# Sequential side-chain swaps at a nanobody–monooxygenase interface

The target was an antibiotic biosynthesis monooxygenase from an unclassified *Herbaspirillum*, and the binder was a nanobody of 112 residues. Both chains are numbered sequentially as shown.

Target sequence: MSSSSASSTSAVVFRVDKFVVPAASLDAFITRLRYVHAILVDLPGSVQRHILSQIGGDGEFNVVTFLEWADIDAMTAAVTHVQKRFAEDGFDPKKMVADLGIRADQGFYQKA

Starting binder: EVQLVESGGGLVQAGGSLRLSCVASGISIKKHLMAWYRQPPGNERDWVATIGIDRIFYADSVKGRFTVSRDNAKNTLYLQMNSLEPEDTATYYCWDFNLEIWGQGTLVTVSS

Modelled complex:
């Protein structure tokens, strides 16, 4: 039996981004995260979306976003759709992150 | 600055082979989720293959014919394309999911 974790396109995929967000930037950043998640909610295969605030722990990341995609196909199809929507809305996420002084750790995961 | 640069495209007869390269500069991609997409003339950009740390995924249309690989010492992503068909004609783009940047693209033309 081949390992489904090695090449399966049917397994769920998670994107988990962790951010160090300056206190002065929090409200602006959360507002933008909600805008992005509103785009995602209607996309095929977007299963879950969470914006998480740190309530404890010694780690430096005070905001985490959690996205669950039904499979790799769903996540990869979303790339160009989201970029087109950002361009239509005049939103540049890299510029925003830089302007707000945010540091990001972007990660992609599957269930162990 | 951080860049992805594709190369290796060209004209090839149906049934032939090509190897595309995507050289990253300015940052290490060894732990990144990287992908190849392609844009056929007059069409939207379609996903081809994705490679992570120890996972590889292929679109159904290319399984068994295309192989993605990465050489971390050269900071380079590869796409080996075998048994090429006219339907594989497209501009091929490298995408870094972590950095959210595209390369400039390399044109592949498959003649019948």
């Amino acid at each position: 039996m081949s390992s489904s974790s090695a090449s399966s396109t049917s397994a769920v995929v998670f994107r988990v981004d962790k951010f160090v967000v300056p206190a002065a930037s929090l409200d602006a950043f959360i507002t933008r995260l909600r805008y992005v998640h509103a785009i995602l909610v209607d996309l095929p295969g977007s299963v879950q979306r969470h914006i998480l605030s740190q309530i404890g722990g010694d780690g430096e990341f005070n905001v985490v976003t959690f996205l669950e995609w039904a499979d790799i196909d769903a996540m990869t199809a979303a790339v160009t759709h989201v970029q087109k929507r950002f361009a239509e809305d005049g939103f540049d996420p890299k510029k925003m992150v830089a302007d707000l002084g945010i540091r990001a750790d972007q990660g992609f995961y599957q269930k162990a | 600055e951080v860049q992805l640069v594709e190369s290796g495209g060209g004209l090839v007869q149906a049934g032939g082979s090509l190897r595309l390269s995507c050289v990253a500069s300015g940052i290490s991609i060894k732990k990144h989720l990287m992908a190849w997409y392609r844009q056929p003339p007059g069409n939207e950009r379609d996903w081809v293959a994705t490679i992570g740390i120890d996972r590889i995924f292929y679109a159904d249309s290319v399984k068994g014919r295309f192989t993605v690989s990465r050489d971390n010492a050269k900071n380079t992503l590869y796409l080996q394309m075998n048994s090429l068909e006219p339907e594989d004609t497209a501009t091929y783009y490298c995408w870094d999911f972590n950095l959210e940047i595209w390369g400039q693209g390399t044109l592949v033309t498959v003649s019948s």

The site combined a helical face (I72, D73, M75, T76, V79, T80, Q83), strand residues (V13, R15, Q106, F108) and a loop edge (S7 to V12, with Q110). It therefore offered greasy surface from I72, M75, V79 and F108, a positive charge at R15, and polar groups along the loop. In the starting model, binder residues L33, W95 and F97 covered the greasy part, E100 paired with R15, and R55 and F57 lay near Q110.

Every structure here, and every effect on binding, was computed from models; none has been tested at the bench. Each step was compared with the parent, the best design so far.

## 1. L33M, Y58W and E100V

In the parent, L33 packed against the target's F108, Y58 lightly touched T9, and E100 formed a salt bridge with R15. The predicted effect of the three swaps was unfavorable for binding, and the parent was kept. M33 reached I72, M75 and F108, but W58 held no lasting contact, V100 only grazed Q83 and K94, and the whole pose moved. Valine carries no charge to pair with R15, which probably contributed, though the swaps were not separated.

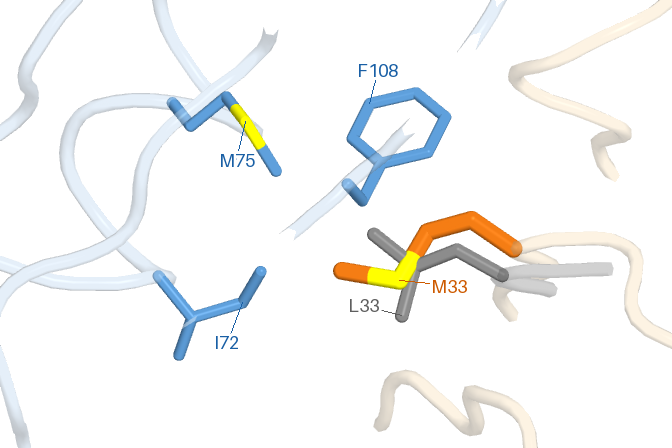
Close-up of L33M with target residues I72, M75 and F108; the old side chain is gray, the new one orange and the target blue. Only one of the repeated predictions is pictured each time, with dashes for its possible hydrogen bonds; some don't hold up in repeat predictions, and the text doesn't count them.

## 2. F57V and N98S

F57 packed on the target's I72 and Q110, while the side chain of N98 hydrogen-bonded to the backbone of Q106 and packed on F108. Together, the swaps were predicted to leave affinity for the target about as it was, so the parent stayed. V57 made only light contact with T9, and W47 lost I72. S98 still reached Q106, now through its own backbone. That retained link may have helped offset the lost packing.

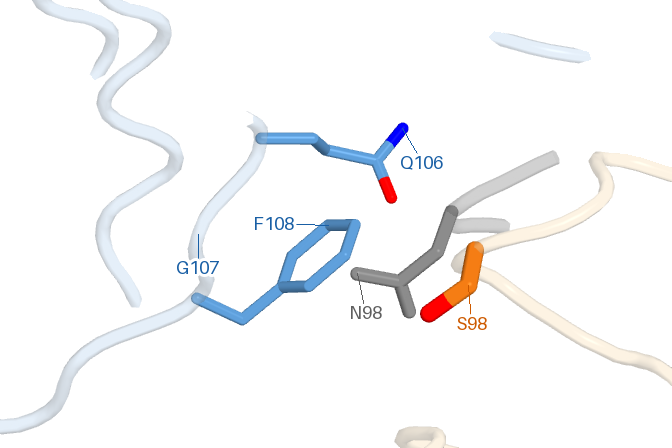
Close-up of N98S with target residues Q106, G107 and F108.

## 3. R55H, N98R and L99P

R55 hydrogen-bonded to the target's Q110, N98 held Q106 and F108, and the backbone of L99 bonded to K94. Modelled binding was sharply down with all three swaps, and the parent was retained. No trustworthy placement emerged, so there were no contacts to interpret. A long, charged arginine in place of a small, neutral asparagine is one plausible source of trouble, and proline's rigidity is another.

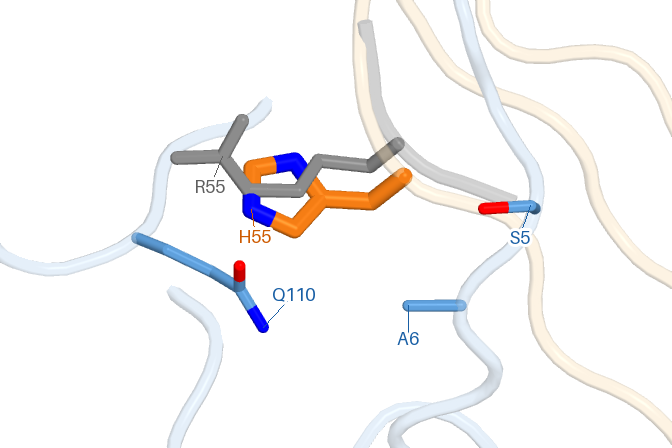
Close-up of R55H with target residues S5, A6 and Q110.

## 4. F57L, F97L and L99M

F57 packed on I72 and Q110 of the target. F97 sat deeper in the greasy patch, against M75, T76, V79 and F108, and L99 bonded to K94 through its backbone. The combined effect was predicted to be unfavorable for binding, leaving the parent in place. L57 lost its steady contacts, L97 touched its neighbors only lightly, M99 grazed K94, and W47 came away from I72. Leucine lacks phenylalanine's flat aromatic surface, a likely but unisolated factor.

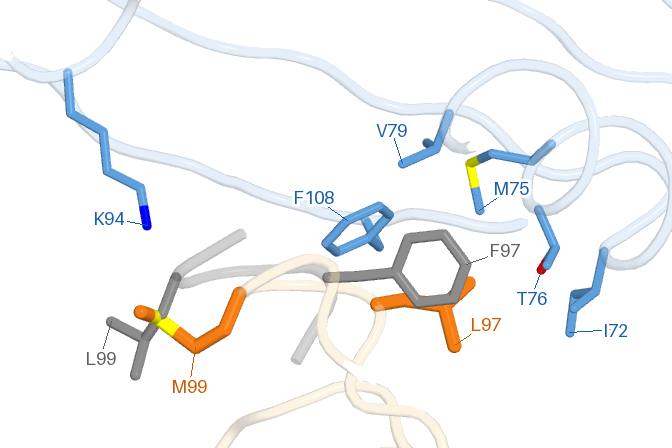
Close-up of F97L and L99M with target residues I72, M75, T76, V79, K94 and F108.

## 5. W95Y and N98T

W95 packed on the target's V79 and Q83, and N98 bridged Q106 and F108. The pair was expected to weaken affinity for the target, and the parent carried on unchanged. Y95 kept only a slight touch on V79, and T98 only slight touches on Q106 and F108. Tyrosine's smaller ring system probably covered less of the helix, although T98 changed at the same time.

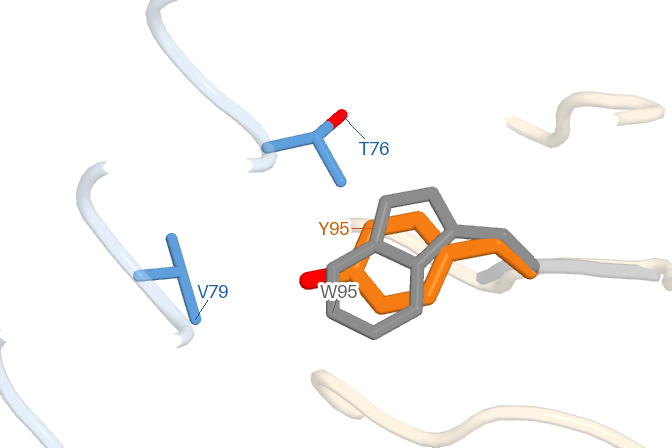
Close-up of W95Y with target residues T76 and V79, the old binder laid onto the new pose.

## 6. L33D, F57Y and F97W

L33 rested on the target's F108, F57 on I72 and Q110, and F97 across M75, T76, V79 and F108. Predicted binding went down by a large margin, and the parent was not replaced. The model gave no dependable pose, so the contacts could not assign blame. A charged aspartate beside the greasy F108 would be expected to fit poorly.

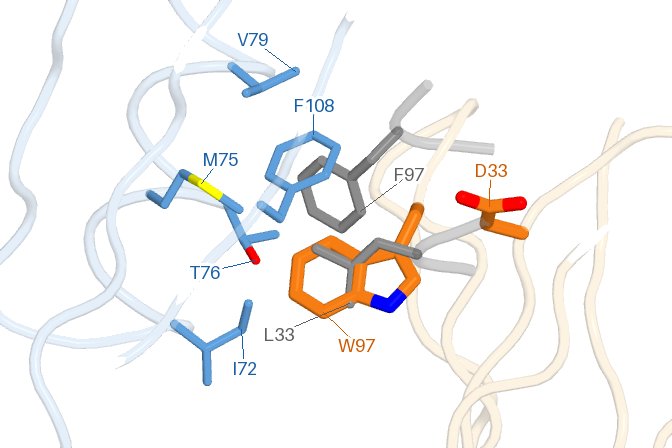
Close-up of F97W and L33D with target residues I72, M75, T76, V79 and F108.

## 7. R55I, I56L and F57Q

R55 hydrogen-bonded to the target's Q110, I56 had no steady contact, and F57 packed on I72 and Q110. The predicted effect was favorable for binding, and all three swaps entered the new parent. Their own contacts were modest: I55 brushed I72 and Q110, L56 stayed free, and Q57 brushed T9, A11 and I72. Elsewhere L33 gained I72, Y37 gained D73, and the backbone of D54 bonded to Q110, while W47 lost I72. A small resettling of the binder may explain the gain better than any one new side chain.

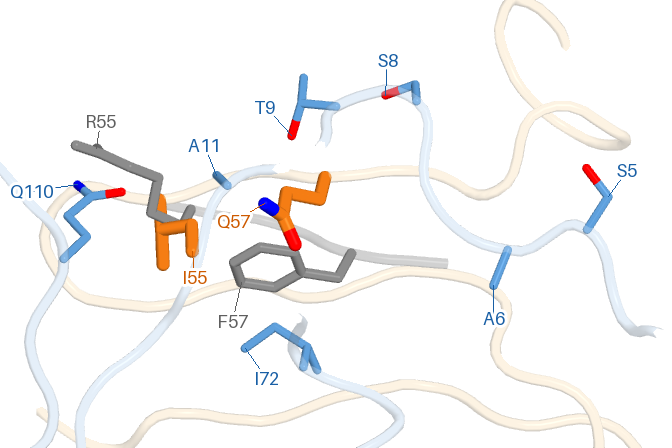
Close-up of F57Q and R55I with target residues S5, A6, S8, T9, A11, I72 and Q110.

## 8. L33T, D54Q and N98D

In this parent L33 packed on I72 and F108 of the target, D54 bonded to Q110 through its backbone, and N98 bonded to Q106 through both backbone and side chain while packing on F108. The swaps were predicted to weaken affinity for the target greatly, so the parent held. Q54 kept its backbone bond, but T33 merely grazed I72, D98 merely grazed Q106 and F108, and Y37 lost D73. Threonine is smaller and less greasy than leucine, which may account for part of the loss.

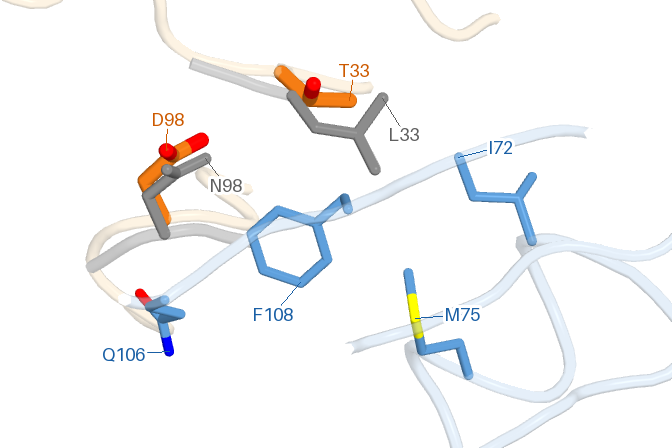
Close-up of N98D and L33T with target residues I72, M75, Q106 and F108.

## 9. I53P, D54R and I55L

I53 had no steady contact, the backbone of D54 bonded to the target's Q110, and I55 lightly touched I72 and Q110. Binding was modelled as down, and the parent remained. P53 stayed free and L55 behaved like I55, but R54 lost the Q110 bond. L33 also lost I72, and Y37 lost D73. The larger, oppositely charged arginine may have disturbed this loop, as may the rigid proline.

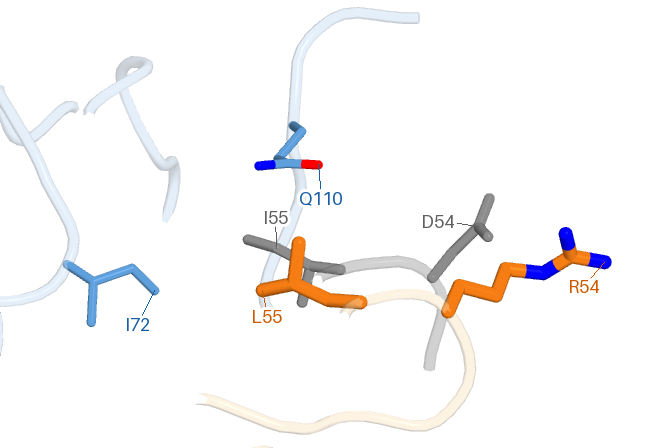
Close-up of I55L and D54R with target residues I72 and Q110.

## 10. Y58N, N98Y and E100D

Y58 had no steady contact, N98 held Q106 and F108 of the target, and E100 paired with R15, packed on V79 and bonded to Q83 through its backbone. The effect was predicted to be strongly unfavorable for binding, and the parent was kept. N58 stayed free, Y98 packed on Q106 alone, and D100 only skimmed Q83 and K94. Contacts of Y37, D54 and W95 disappeared too. Aspartate has the right charge but is shorter than glutamate, which may be why the R15 salt bridge was lost.

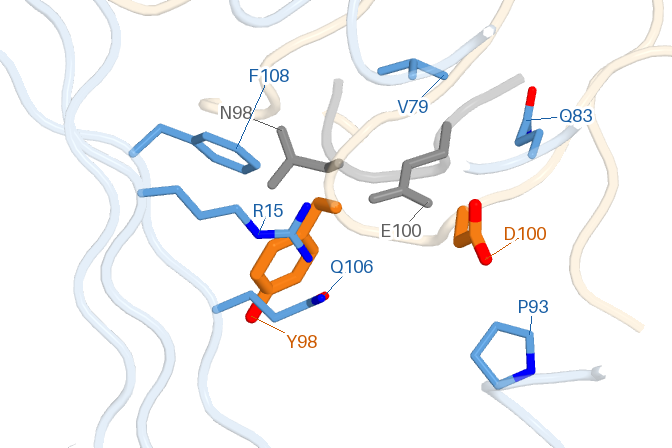
Close-up of E100D and N98Y with target residues R15, V79, Q83, P93, Q106 and F108.

## 11. W95F and N98D

W95 hydrogen-bonded to the target's T76 and packed on T76 and V79, and N98 held Q106 and F108. Together the swaps were expected to weaken affinity for the target, so the parent stood. F95 kept the packing but lost the hydrogen bond; D98 kept F108 but lost Q106. Phenylalanine's side chain cannot hydrogen-bond as tryptophan's can, a probable contributor alongside the change at 98.

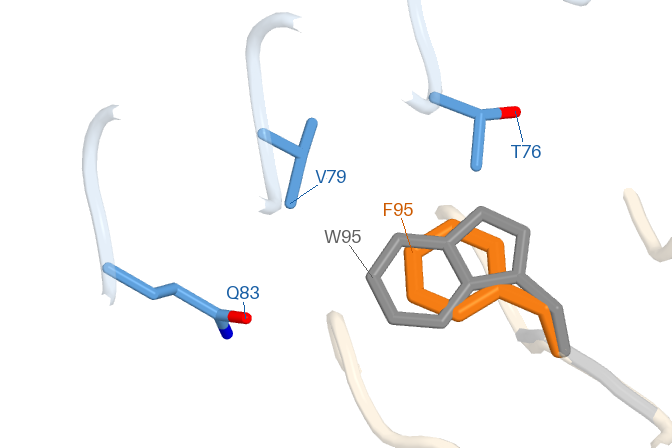
Close-up of W95F with target residues T76, V79 and Q83.

## 12. D54Y, Y58K and F97D

D54 bonded to the target's Q110 through its backbone, Y58 was free of steady contact, and F97 packed on I72, M75, T76 and F108. Computed binding was far down, and the parent was unchanged. Y54 kept the backbone bond and K58 stayed free. D97 gained a hydrogen bond to T76 but packed only on F108, while L33 lost I72 and Y37 lost D73. Placing a charge where an aromatic ring had met greasy residues is the likeliest problem.

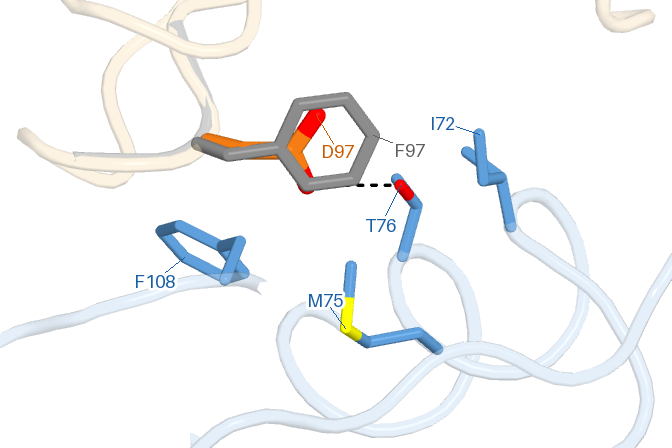
Close-up of F97D with target residues I72, M75, T76 and F108.

## 13. L33A, Q57P and N98E

L33 packed on I72 and F108 of the target, Q57 lightly touched T9, A11 and I72, and N98 held Q106 and F108. The predicted effect was heavily unfavorable for binding, and the parent was retained. The model reached no reliable pose, so the contacts explain nothing directly. Alanine offers far less greasy surface than leucine, and glutamate adds bulk and charge at 98; either could have contributed.

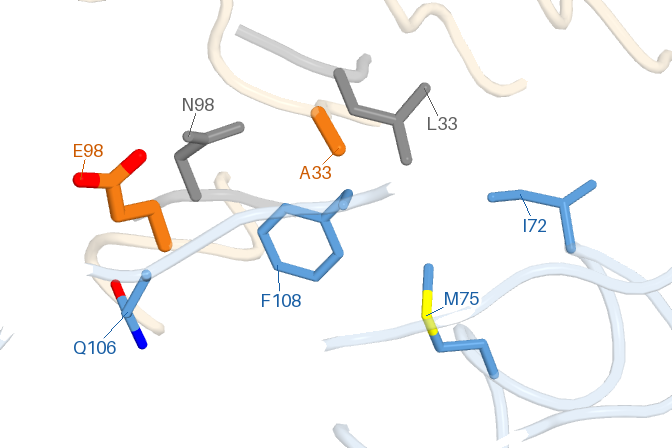
Close-up of N98E and L33A with target residues I72, M75, Q106 and F108.

## 14. T50N, Y58N and E100N

T50 packed on the target's I72, Y58 had no steady contact, and E100 combined its R15 salt bridge with contacts to V79 and Q83. The set was predicted to weaken affinity for the target by a large amount, and the parent stayed. N50 kept I72 and N58 remained free, but N100 kept only V79. New packing by W47 on T9 and I72, and by I55 on Q110, did not compensate. Asparagine is neutral and cannot form a salt bridge with R15, a likely part of the loss.

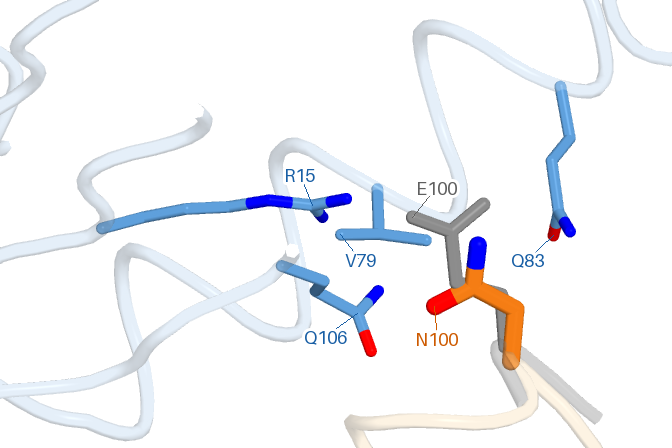
Close-up of E100N with target residues R15, V79, Q83 and Q106.

## 15. D54A and F97W

D54 bonded to the target's Q110 through its backbone, and F97 packed on I72, M75, T76 and F108. Modelled binding came out down, leaving the parent in force. Yet A54 kept its bond, and W97 kept all its packing and added a hydrogen bond to T76. Only the contact of Y37 with D73 was lost. These contacts do not adequately explain the result; tryptophan's extra bulk is a possible but unproven cause.

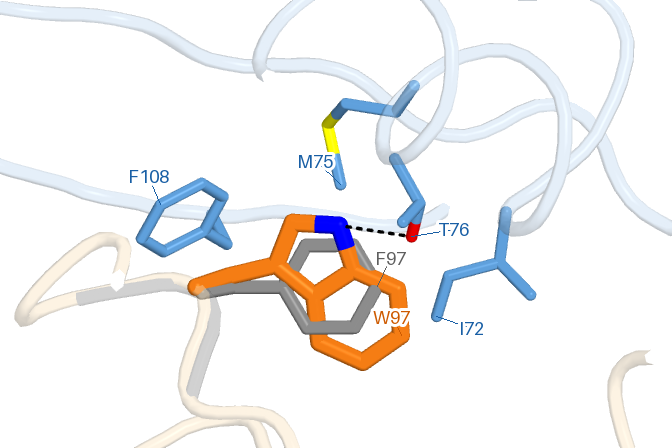
Close-up of F97W with target residues I72, M75, T76 and F108.

## 16. I55R and Q57E

I55 lightly touched I72 and Q110 of the target, and Q57 lightly touched T9, A11 and I72. The first swap restored the arginine of the starting binder. The predicted effect was favorable for binding, and both swaps joined the parent. The side chain of R55 now hydrogen-bonded to the backbone of A11 and V12 and packed on A11 and I72. That of E57 bonded to the backbone of A11 and packed on S10, while W47 gained T9 and S10. Polar, charged side chains probably suited the exposed backbone of this loop edge, though the two were not tested apart.

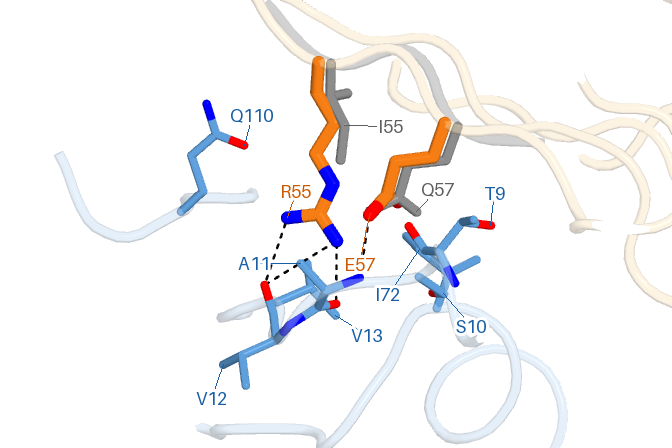
Close-up of I55R and Q57E with target residues T9, S10, A11, V12, V13, I72 and Q110.

## 17. R55L, L56I and E57K

R55 and E57 held the target's loop edge through the contacts just described, and L56 had none. This trio was expected to weaken affinity for the target, so the parent was kept. L55 only brushed I72 and Q110, I56 stayed free, and K57 found no steady partner. W47 lost S10, and D54 lost Q110. Leucine's side chain cannot form hydrogen bonds, and lysine reverses the charge at 57; both probably mattered.

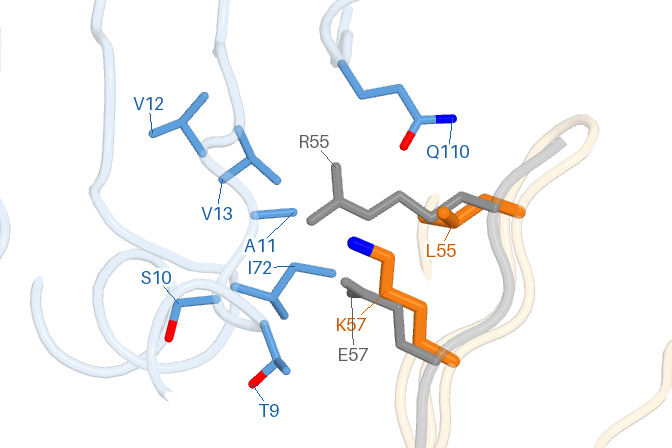
Close-up of R55L and E57K with target residues T9, S10, A11, V12, V13, I72 and Q110.

## 18. T50P, Y58L and F97Y

T50 packed on the target's I72, Y58 was free of steady contact, and F97 covered I72, M75, T76 and F108. Predicted binding was down by a wide margin, and the parent survived. P50 only grazed I72, and L58 stayed free. Y97 kept the packing and gained a hydrogen bond to T76, but W47 lost S10, D54 lost Q110, and R55 lost its bond to A11. Rigid proline may have disturbed the neighboring loop, though the swaps cannot be separated.

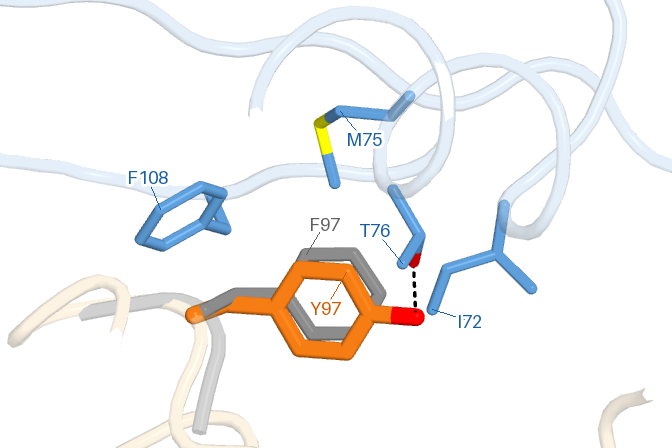
Close-up of F97Y with target residues I72, M75, T76 and F108.

## The resulting design and what the target wants

The best design was the parent set at step 16, predicted to bind far better than the starting binder. It differed from that binder only by I56L and F57E, since R55 had been replaced and then restored.

Final binder: EVQLVESGGGLVQAGGSLRLSCVASGISIKKHLMAWYRQPPGNERDWVATIGIDRLEYADSVKGRFTVSRDNAKNTLYLQMNSLEPEDTATYYCWDFNLEIWGQGTLVTVSS

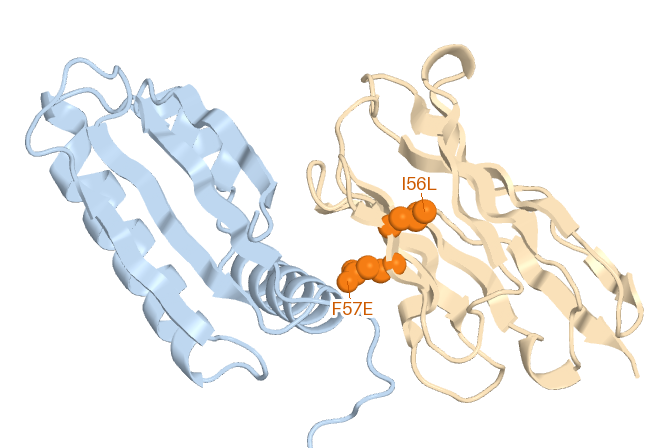
The whole final complex, with the target pale blue, the binder pale orange and the side chains that differ from the start shown as orange spheres.

The predictions favor a greasy, aromatic center. F97 should cover I72, M75, T76 and F108: leucine, tryptophan, tyrosine and aspartate all appeared in weaker sets, although the tryptophan and tyrosine kept good contacts. W95 is favored over tyrosine or phenylalanine for packing on V79 and bonding to T76. L33 is favored over methionine, threonine, alanine or aspartate.

Around that center, polar groups need a close match. E100 suits R15, and valine, asparagine and even the shorter aspartate lost the salt bridge. N98 suits Q106 and F108; serine was tolerated alongside F57V, whereas larger or charged replacements, and threonine, came only in weaker sets. At the loop edge, R55 with E57 is favored for reaching the backbone of A11 and V12, and leucine with lysine there is best avoided.

Doubt remains because every step combined swaps. D54 contacts Q110 through its backbone, so its side chain matters less clearly; T50 fared poorly as asparagine or proline, but always in company. L56 and Y58 made no steady contact in the final parent, and their own effects are unresolved.